User: The target is a DUF4376 domain-containing protein, possibly just one domain of it, and its site is mostly helical. The binder is a 64-residue minibinder.

Target sequence: MIQKVIKYKHEGNTYDSFSQLKQAYPYISFPIGAGDDVLLALGIEKVKAYPPLERCKEIMQTKAGITFSQKRDSIRWLDINGNKYGFDCASEDITNFMAAYTPLLIAGTGTVFYKVWLSETEKGIVELTTDNMTAVYTAVRSGQMVAYTWYEAKKSEIQNAEDIKALLEITLED

Starting binder: SKIEEKIEKLIKKAKELLKEFLAFPDSSFGPESMELQQQYWEALDELIALKKEQNKEKKEEKKK

Folding the sequences together gives this model.
């Protein structure tokens, strides 16, 4: 969510920071730690406003990227041989998975011992067939594609927003 | 050409892509590495499809 920031209003002008205000009024001596009452007496109002549109878009793109990574990297739970196993999907886990799976797929038969989540709190090593690993591959690929499709749509929505009101209507949940 | 020839060429490609994959330092599969990841996924998808087609041909020959 984009948060409002403090800006400084003086003589009909709005400044994005106290530094910018001081640059515009170099002959004003501000006491160290000047409170709101001192600023007001000098004719300076503190207002809350959203950052400029392009900065708001940058903030939203960053949040969308974080959410994308969470969706892409989430643990995938599959029922394999009547057991529910969780498969880590962070980048290192994908690399390790592909190193184990690709030779198995090429051979067309065989098994591999692979570390999986046995529950939300316990990991263990299980023996997985080529067909089991193909099912894991399919789930991981599908989940990453869903995440990437969501992310591309959100990047486009953010890029195309014409004002902050439109930008705030964009949902990054789900 | 034969499905077997296509599978052999694709295995060669998949092995080369895996080699690049493993040589890519502990980098995430984030947006910057997505092109390599996508080439690898596409190669594996095609290999899976060809192996399925090969199995269909074996079943059809068995019925004859």
């Amino acid at each position: 969510m984009i948060q409002k920031v403090i800006k400084y209003k003086h003589e009909g002008n709005t400044y994005d920071s106290f530094s910018q205000l001081k640059q515009a009024y170099p002959y004003i001596s501000f006491p160290i730690g000047a409170g709101d009452d001192v600023l007001l007496a000098l004719g300076i109002e503190k207002v809350k406003a959203y950052p400029p549109l392009e900065r708001c878009k940058e903030i939203m793109q960053t949040k969308a990227g974080i959410t994308f990574s969470q969706k892409r990297d989430s643990i995938r739970w599959l029922d394999i041989n009547g057991n529910k196993y969780g498969f880590d999907c962070a980048s290192e886990d994908i690399t390790n998975f592909m190193a184990a799976y690709t030779p198995l797929l090429i051979a067309g038969t065989g098994t591999v011992f692979y570390k999986v989540w046995l529950s939300e709190t316990e990991k263990g090593i299980v023996e997985l067939t080529t067909d089991n690993m193909t099912a894991v591959y399919t789930a991981v690929r599908s989940g990453q594609m869903v995440a990437y499709t969501w992310y591309e749509a959100k990047k486009s929505e953010i890029q195309n927003a014409e004002d902050i009101k439109a930008l705030l209507e964009i949902t990054l949940e789900d | 050409s034969k499905i077997e020839e296509k599978i052999e060429k694709l295995i060669k490609k998949a092995k080369e892509l895996l080699k690049e994959f493993l040589a890519f330092p502990d980098s995430s599969f984030g947006p910057e590495s997505m092109e390599l990841q996508q080439q690898y996924w596409e190669a594996l998808d095609e290999l899976i499809a060809l192996k399925k087609e090969q199995n269909k041909e074996k079943k059809e020959e068995k019925k004859k």

How do they meet?

Reply: The binder's two helices and connecting loop lie against the target's stretch from Ser91 to Ile106, with the second helix also reaching the target's Tyr137, Arg141 and Gln144. All structures and outcomes here are computed, with no measured affinity behind them. Each round edits the parent, meaning the best design so far, and is compared with it.

User: Round 1 is S28A. The binder's loop residue Ser28 only grazes the target's Ser91. What happens?

Reply: The predicted effect is neutral, and the parent stays. Ala28 has no lasting target contact, so the hydroxyl probably contributes little.

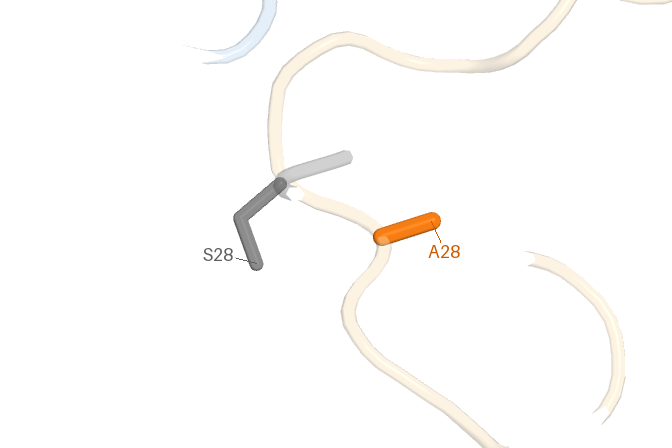
S28A, with no target residue near enough to draw; close-ups show the old side chain in gray, the new in orange and target residues in blue. Throughout, dashed lines are the polar contacts of just the one model drawn; some don't hold up in repeat predictions, and the text doesn't count them.

User: Next door is F29Y. The binder's Phe29 rests on the target's Ser91.

Reply: Here the predicted effect is positive, and F29Y enters the parent. Tyr29 keeps Ser91 and adds the target's Arg72. A ring tipped with a hydroxyl plausibly suits this polar patch better.

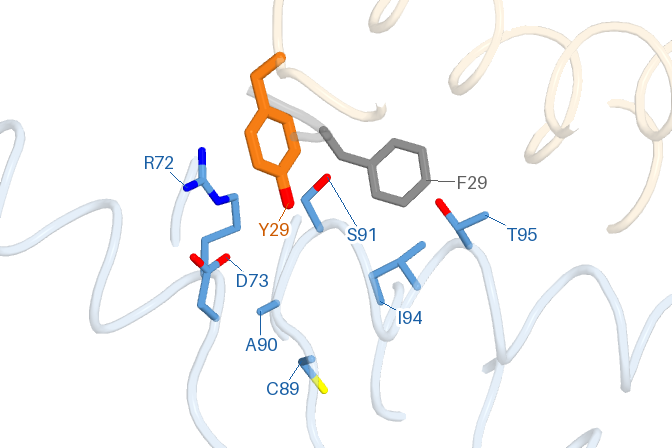
F29Y beside the target's Arg72, Cys89, Ala90 and Ser91.

User: What about L18K? Leu18, in the binder's first helix, packs against the target's Thr102.

Reply: The predicted effect is strongly negative, and no reliable pose emerges. Lysine likely brings a charge into a snug, mostly nonpolar space where nothing compensates for it.

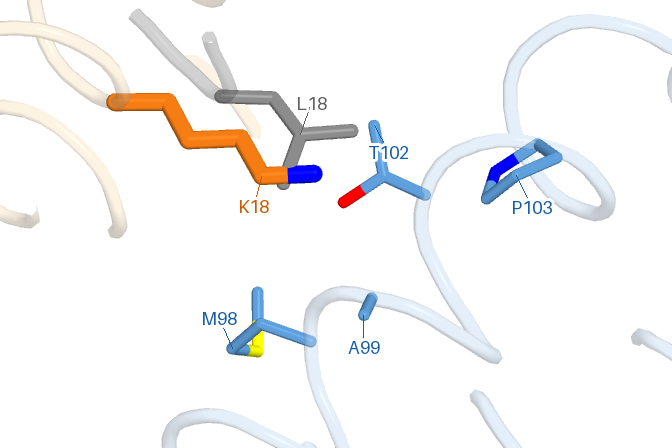
L18K with the target's Met98, Ala99 and Thr102.

User: Round 4 is I11W, in the same helix. The binder's Ile11 touches the target's Ile106.

Reply: This has a large negative predicted effect. The binder's placement becomes uncertain, so any reason is tentative, but tryptophan may be too bulky where the isoleucines meet.

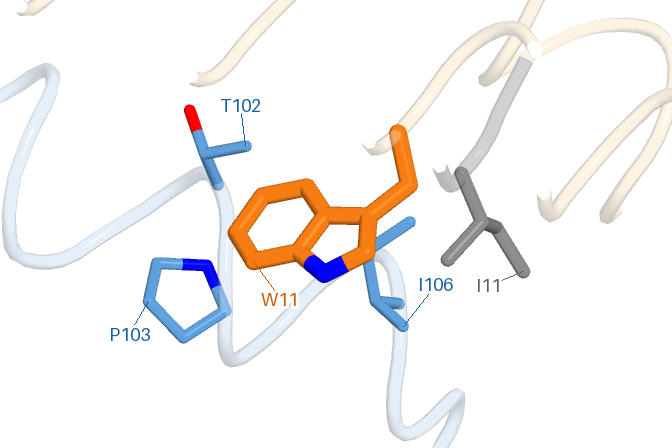
I11W near the target's Thr102, Pro103 and Ile106.

User: And L22D? The binder's Leu22, also in the first helix, lies against the target's Ala99.

Reply: The prediction is sharply negative, with no dependable pose. A carboxylate facing a methyl group would give up water without gaining a partner, and aspartate also favors helices less than leucine does.

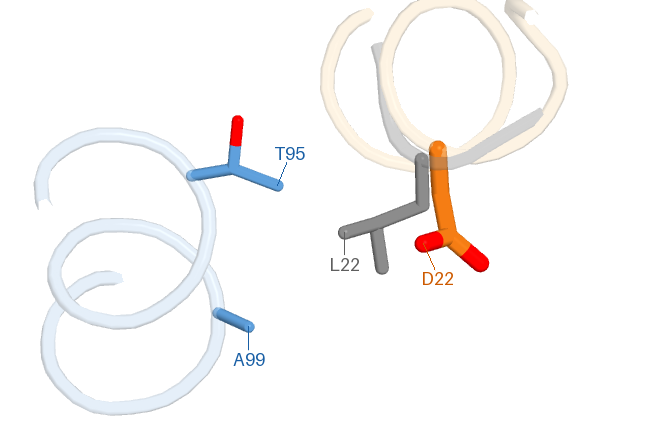
L22D, laid onto the parent's pose, with the target's Thr95 and Ala99.

User: Round 6 is D45E, in the second helix. The binder's Asp45 packs on the target's Tyr137 and Arg141, hydrogen bonding to the tyrosine and forming a salt bridge with the arginine.

Reply: The predicted effect is strongly negative, and the complex has no trustworthy arrangement. The charge is unchanged, which suggests that the extra methylene puts the carboxylate out of register with its partners.

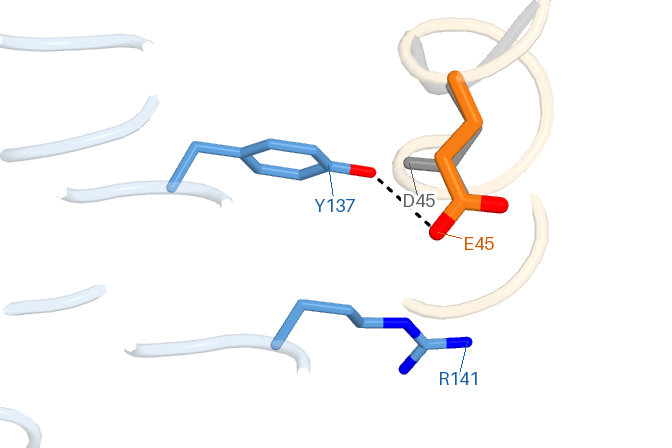
D45E facing the target's Tyr137 and Arg141.

User: How does Q38F fare? Gln38, in the binder's second helix, just brushes the target's Arg141.

Reply: Its predicted effect is positive, so it joins F29Y in the parent. Phe38 packs against the target's Met145 and Tyr148, probably covering nonpolar surface that glutamine leaves unused. The binder's Met34 also gains contact with the target's Arg72, and the binder's Gln37 hydrogen bonds to the target's Gln144.

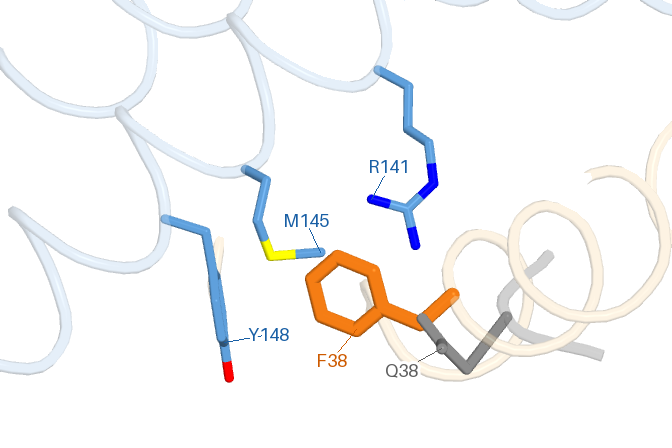
Q38F with the target's Arg141, Met145 and Tyr148.

User: Round 8 is P31K. Pro31, early in the binder's second helix, sits against the target's Tyr151.

Reply: The predicted effect is negative. Lys31 leaves Tyr151 and only skims the target's Tyr148. Proline's compact ring may fit the aromatic surface better while helping to start the helix.

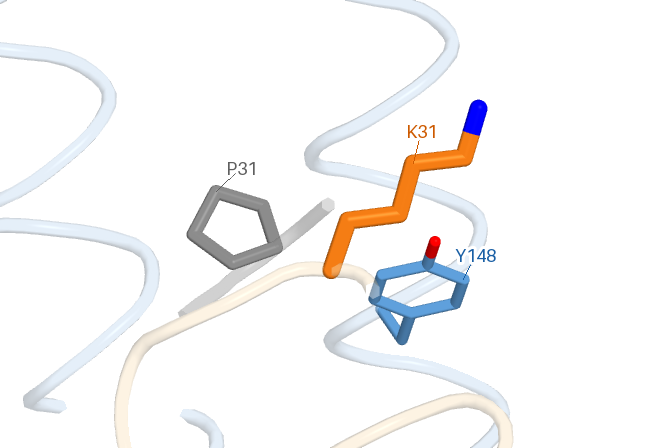
P31K near the target's Tyr148, with the parent laid onto the new pose.

User: Now L44A. Leu44, midway along the binder's second helix, contacts the target's Tyr101, Leu105 and Tyr137.

Reply: The predicted effect is positive, and L44A is carried forward. Ala44 retains only Tyr137. The binder's Trp41 gains the target's Met145, while its Met34 and Lys51 lose the target's Tyr148 and Leu105, respectively. These contacts alone do not explain the gain, though a smaller side chain may let the helix settle more comfortably.

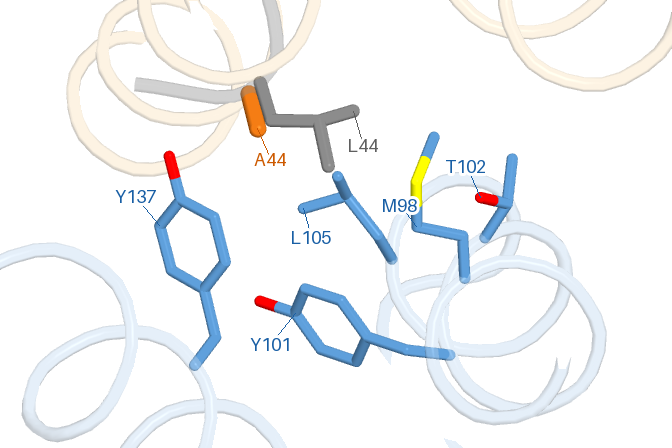
L44A among the target's Tyr101, Leu105 and Tyr137.

User: Round 10 is K51L. Farther along that helix, the binder's Lys51 packs on the target's Ile106 and hydrogen bonds to its backbone.

Reply: A large negative effect is predicted. Leu51 hardly reaches the target's Leu105, and the binder's Pro31 loses a contact with the target's Phe68. Lysine's amine probably anchors this end through a backbone carbonyl, which leucine's side chain cannot do.

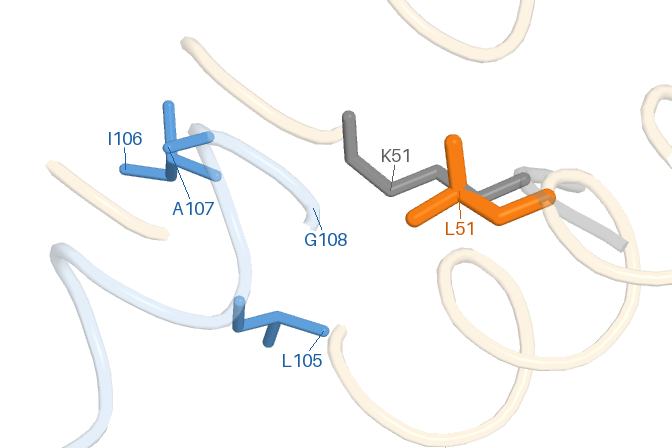
K51L beside the target's Leu105, Ile106, Ala107 and Gly108.

User: What does D45E do in the current parent? The binder's Asp45 still has its hydrogen bond to the target's Tyr137 and its salt bridge with Arg141.

Reply: Once more the predicted effect is strongly negative, though this time there is a pose to read. Glu45 keeps packing and a backbone hydrogen bond with Tyr137, but the salt bridge is gone. The binder's Trp41 also loses the target's Met145, and its Pro31 loses Phe68. This supports the idea that length matters as well as charge.

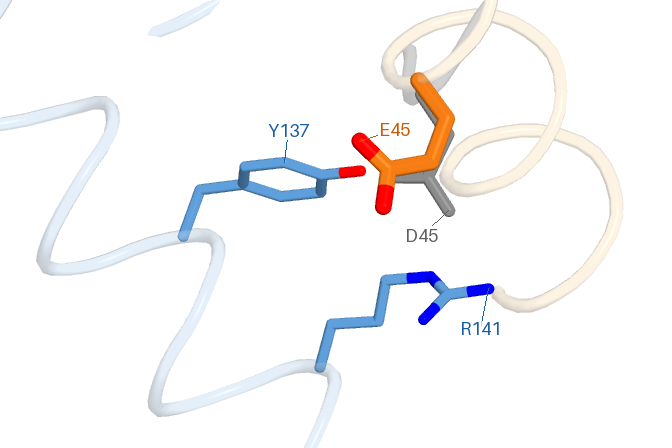
D45E in this parent, with the target's Tyr137 and Arg141.

User: Round 12 is K2E. Lys2, at the start of the binder's first helix, makes no persistent contact with the target.

Reply: The predicted effect is negligible, so the parent is kept. Glu2 is also clear of the target, which likely makes the charge reversal harmless. The contact between the binder's Pro31 and the target's Phe68 disappears here too, so that loss alone seems to matter little.

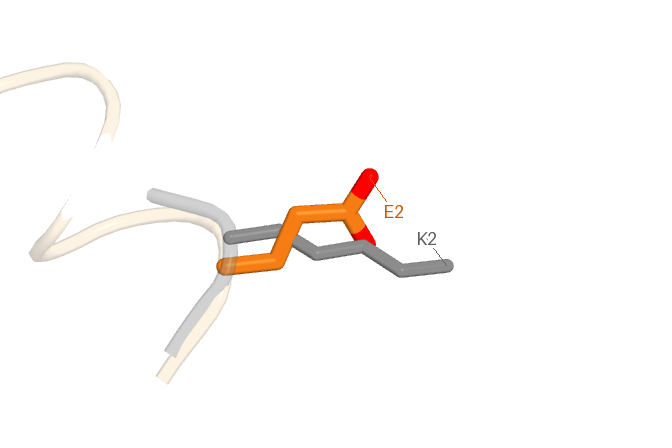
K2E, with no target residue close enough to be shown.

User: And L47K? Leu47, in the binder's second helix, leans on the target's Leu105.

Reply: The predicted effect comes out heavily negative. Lys47 touches the target's Leu105 and Ile106, but the binder shifts: its Lys15 loses Ile106, and its Leu18 loses the target's Ala99 and Thr102. Accommodating a charge on this greasy patch seems to pull the first helix out of place.

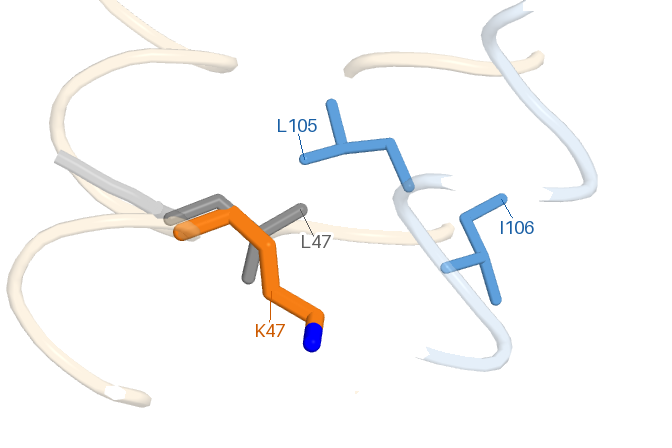
L47K against the target's Leu105 and Ile106.

User: Round 14 is A44F. The binder's Ala44 touches only the target's Tyr137.

Reply: It is strongly negative in the prediction. Phe44 contacts the target's Met98, Tyr101, Thr102, Leu105 and Tyr137, and the binder's Met34 and Trp41 gain contacts too. However, the binder's Lys15 loses the target's Ile106, and its Leu18 loses Met98 and Ala99. The ring probably acts as a wedge, packing well locally while prying the first helix away.

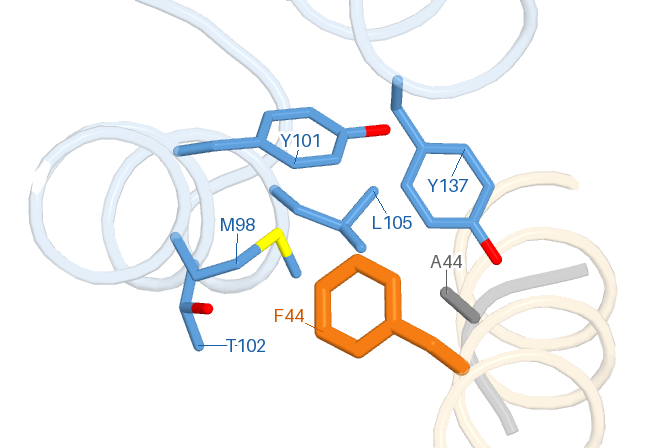
A44F amid the target's Met98, Tyr101, Thr102, Leu105 and Tyr137.

User: What about P31M? In this parent, the binder's Pro31 rests on the target's Phe68 and Tyr151.

Reply: For this edit the predicted effect is negative. Met31 loses both and makes only glancing contact with the target's Tyr148. Since uncharged methionine fares much like lysine, proline's shape or rigidity is likely what counts.

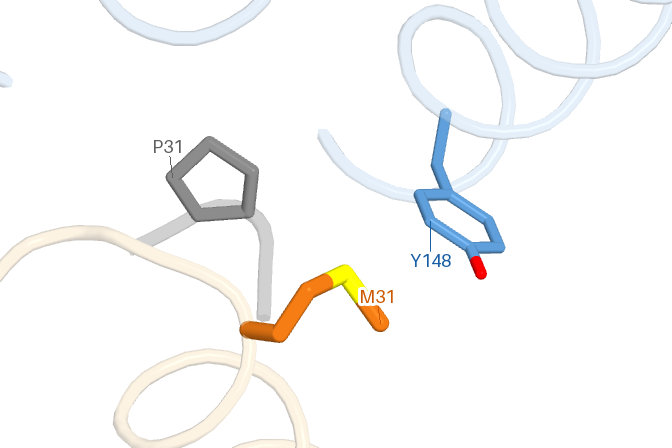
P31M near the target's Tyr148, with the parent superposed on the new pose.

User: Round 16 is A44R, replacing the binder alanine that sits against the target's Tyr137.

Reply: The predicted effect is severely negative, leaving no credible pose. Arginine would add both bulk and charge to a tight, largely nonpolar spot. Together with leucine and phenylalanine, it points to a preference for a small residue.

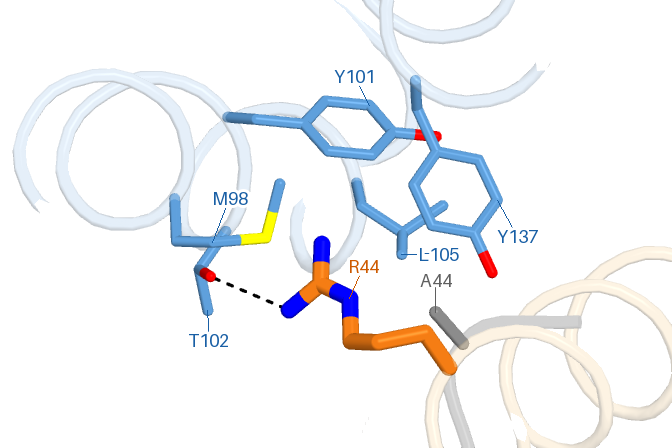
A44R with the target's Tyr101, Leu105 and Tyr137.

User: Next is Y40F. Tyr40, in the binder's second helix, packs on the target's Met98 and Tyr137 and hydrogen bonds to its Thr102.

Reply: The predicted effect is large and negative. Phe40 keeps only Met98, while the binder's Leu18, Pro31 and Trp41 lose the target's Ala99, Phe68 and Met145, respectively. Only a hydroxyl is removed, so its bond to Thr102 probably helps position the whole binder.

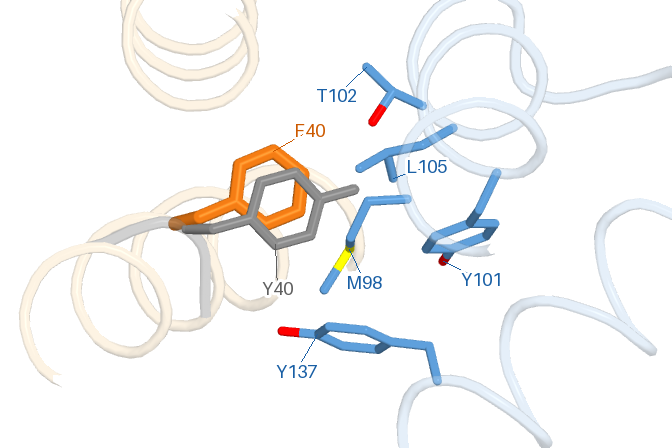
Y40F near the target's Met98, Thr102 and Tyr137.

User: Round 18 is D45L, at the binder aspartate paired with the target's Tyr137 and Arg141.

Reply: That gives a strongly negative predicted effect. Leu45 holds no stable target contact, the binder's Trp41 loses the target's Gln144 and Met145, and its Pro31 loses Phe68. Leucine branches like aspartate but offers neither charge nor hydrogen bond acceptors, so shape alone appears insufficient.

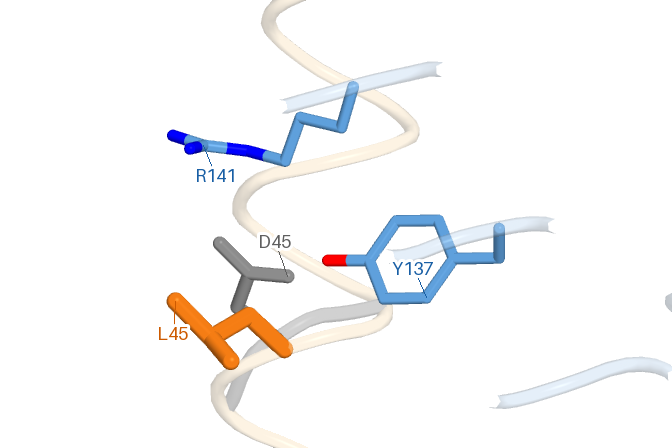
D45L opposite the target's Tyr137 and Arg141.

User: And S33R? Ser33, in the binder's second helix, has no regular contact with the target.

Reply: The predicted effect is positive, and this becomes the parent. Arg33 packs on the target's Ser91 and hydrogen bonds to its backbone, its side chain and the target's Thr95, although the binder's Pro31 loses Phe68. Arginine's length likely carries its donors across a gap that serine cannot span.

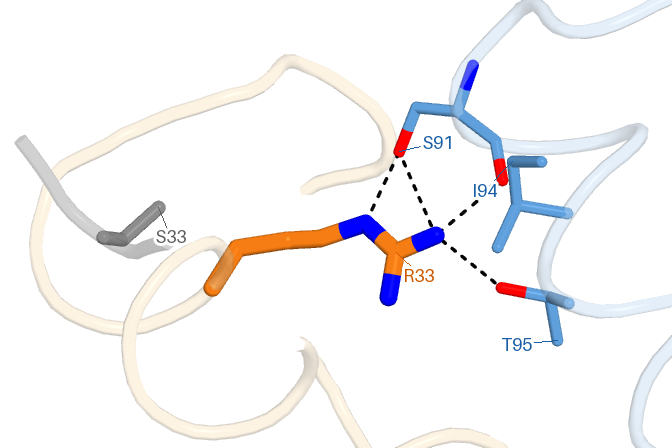
S33R with the target's Ser91, Ile94 and Thr95.

User: Which design is best overall?

Reply: The one combining F29Y, Q38F, L44A and S33R. It is predicted to be far better than the start, with a confidently modelled interface in which the binder's Tyr29 also hydrogen bonds to the backbone of the target's Cys89.

Final binder: SKIEEKIEKLIKKAKELLKEFLAFPDSSYGPERMELQFQYWEAADELIALKKEQNKEKKEEKKK

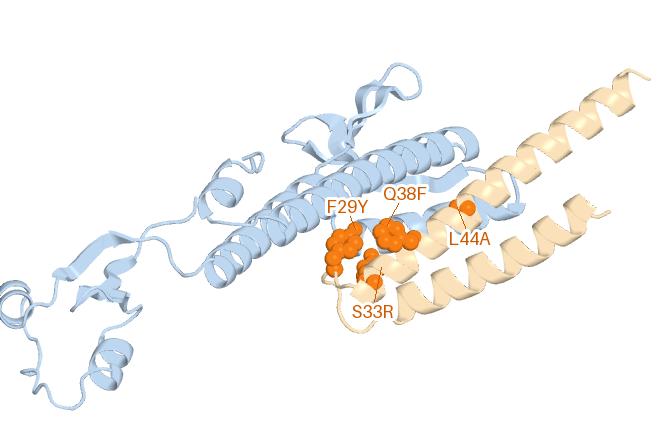
The final complex, with the target pale blue, the binder pale orange and the side chains that differ from the start as orange spheres.

User: So what does this target want from a binder?

Reply: The predictions favor aliphatic side chains at binder positions 11, 18, 22 and 47, facing the target's surface from Met98 to Ile106, and a small alanine at 44. They also favor precisely placed polar groups: the binder's Tyr40 for the target's Thr102, Asp45 for Tyr137 and Arg141, and Lys51 for the backbone of Ile106. The binder's Trp41 packs broadly from the target's Tyr137 to Met145, though no edit tests it.

Toward the edges, the binder benefits from Tyr29 and Arg33 around the target's Ser91, Phe38 against its Tyr148, and proline kept at 31. Binder positions 2 and 28 appear tolerant. The predictions disfavor charge at 18, 22, 44 or 47, bulk at 11 or 44, removing the polar groups at 40, 45 or 51, and even lengthening Asp45 to glutamate.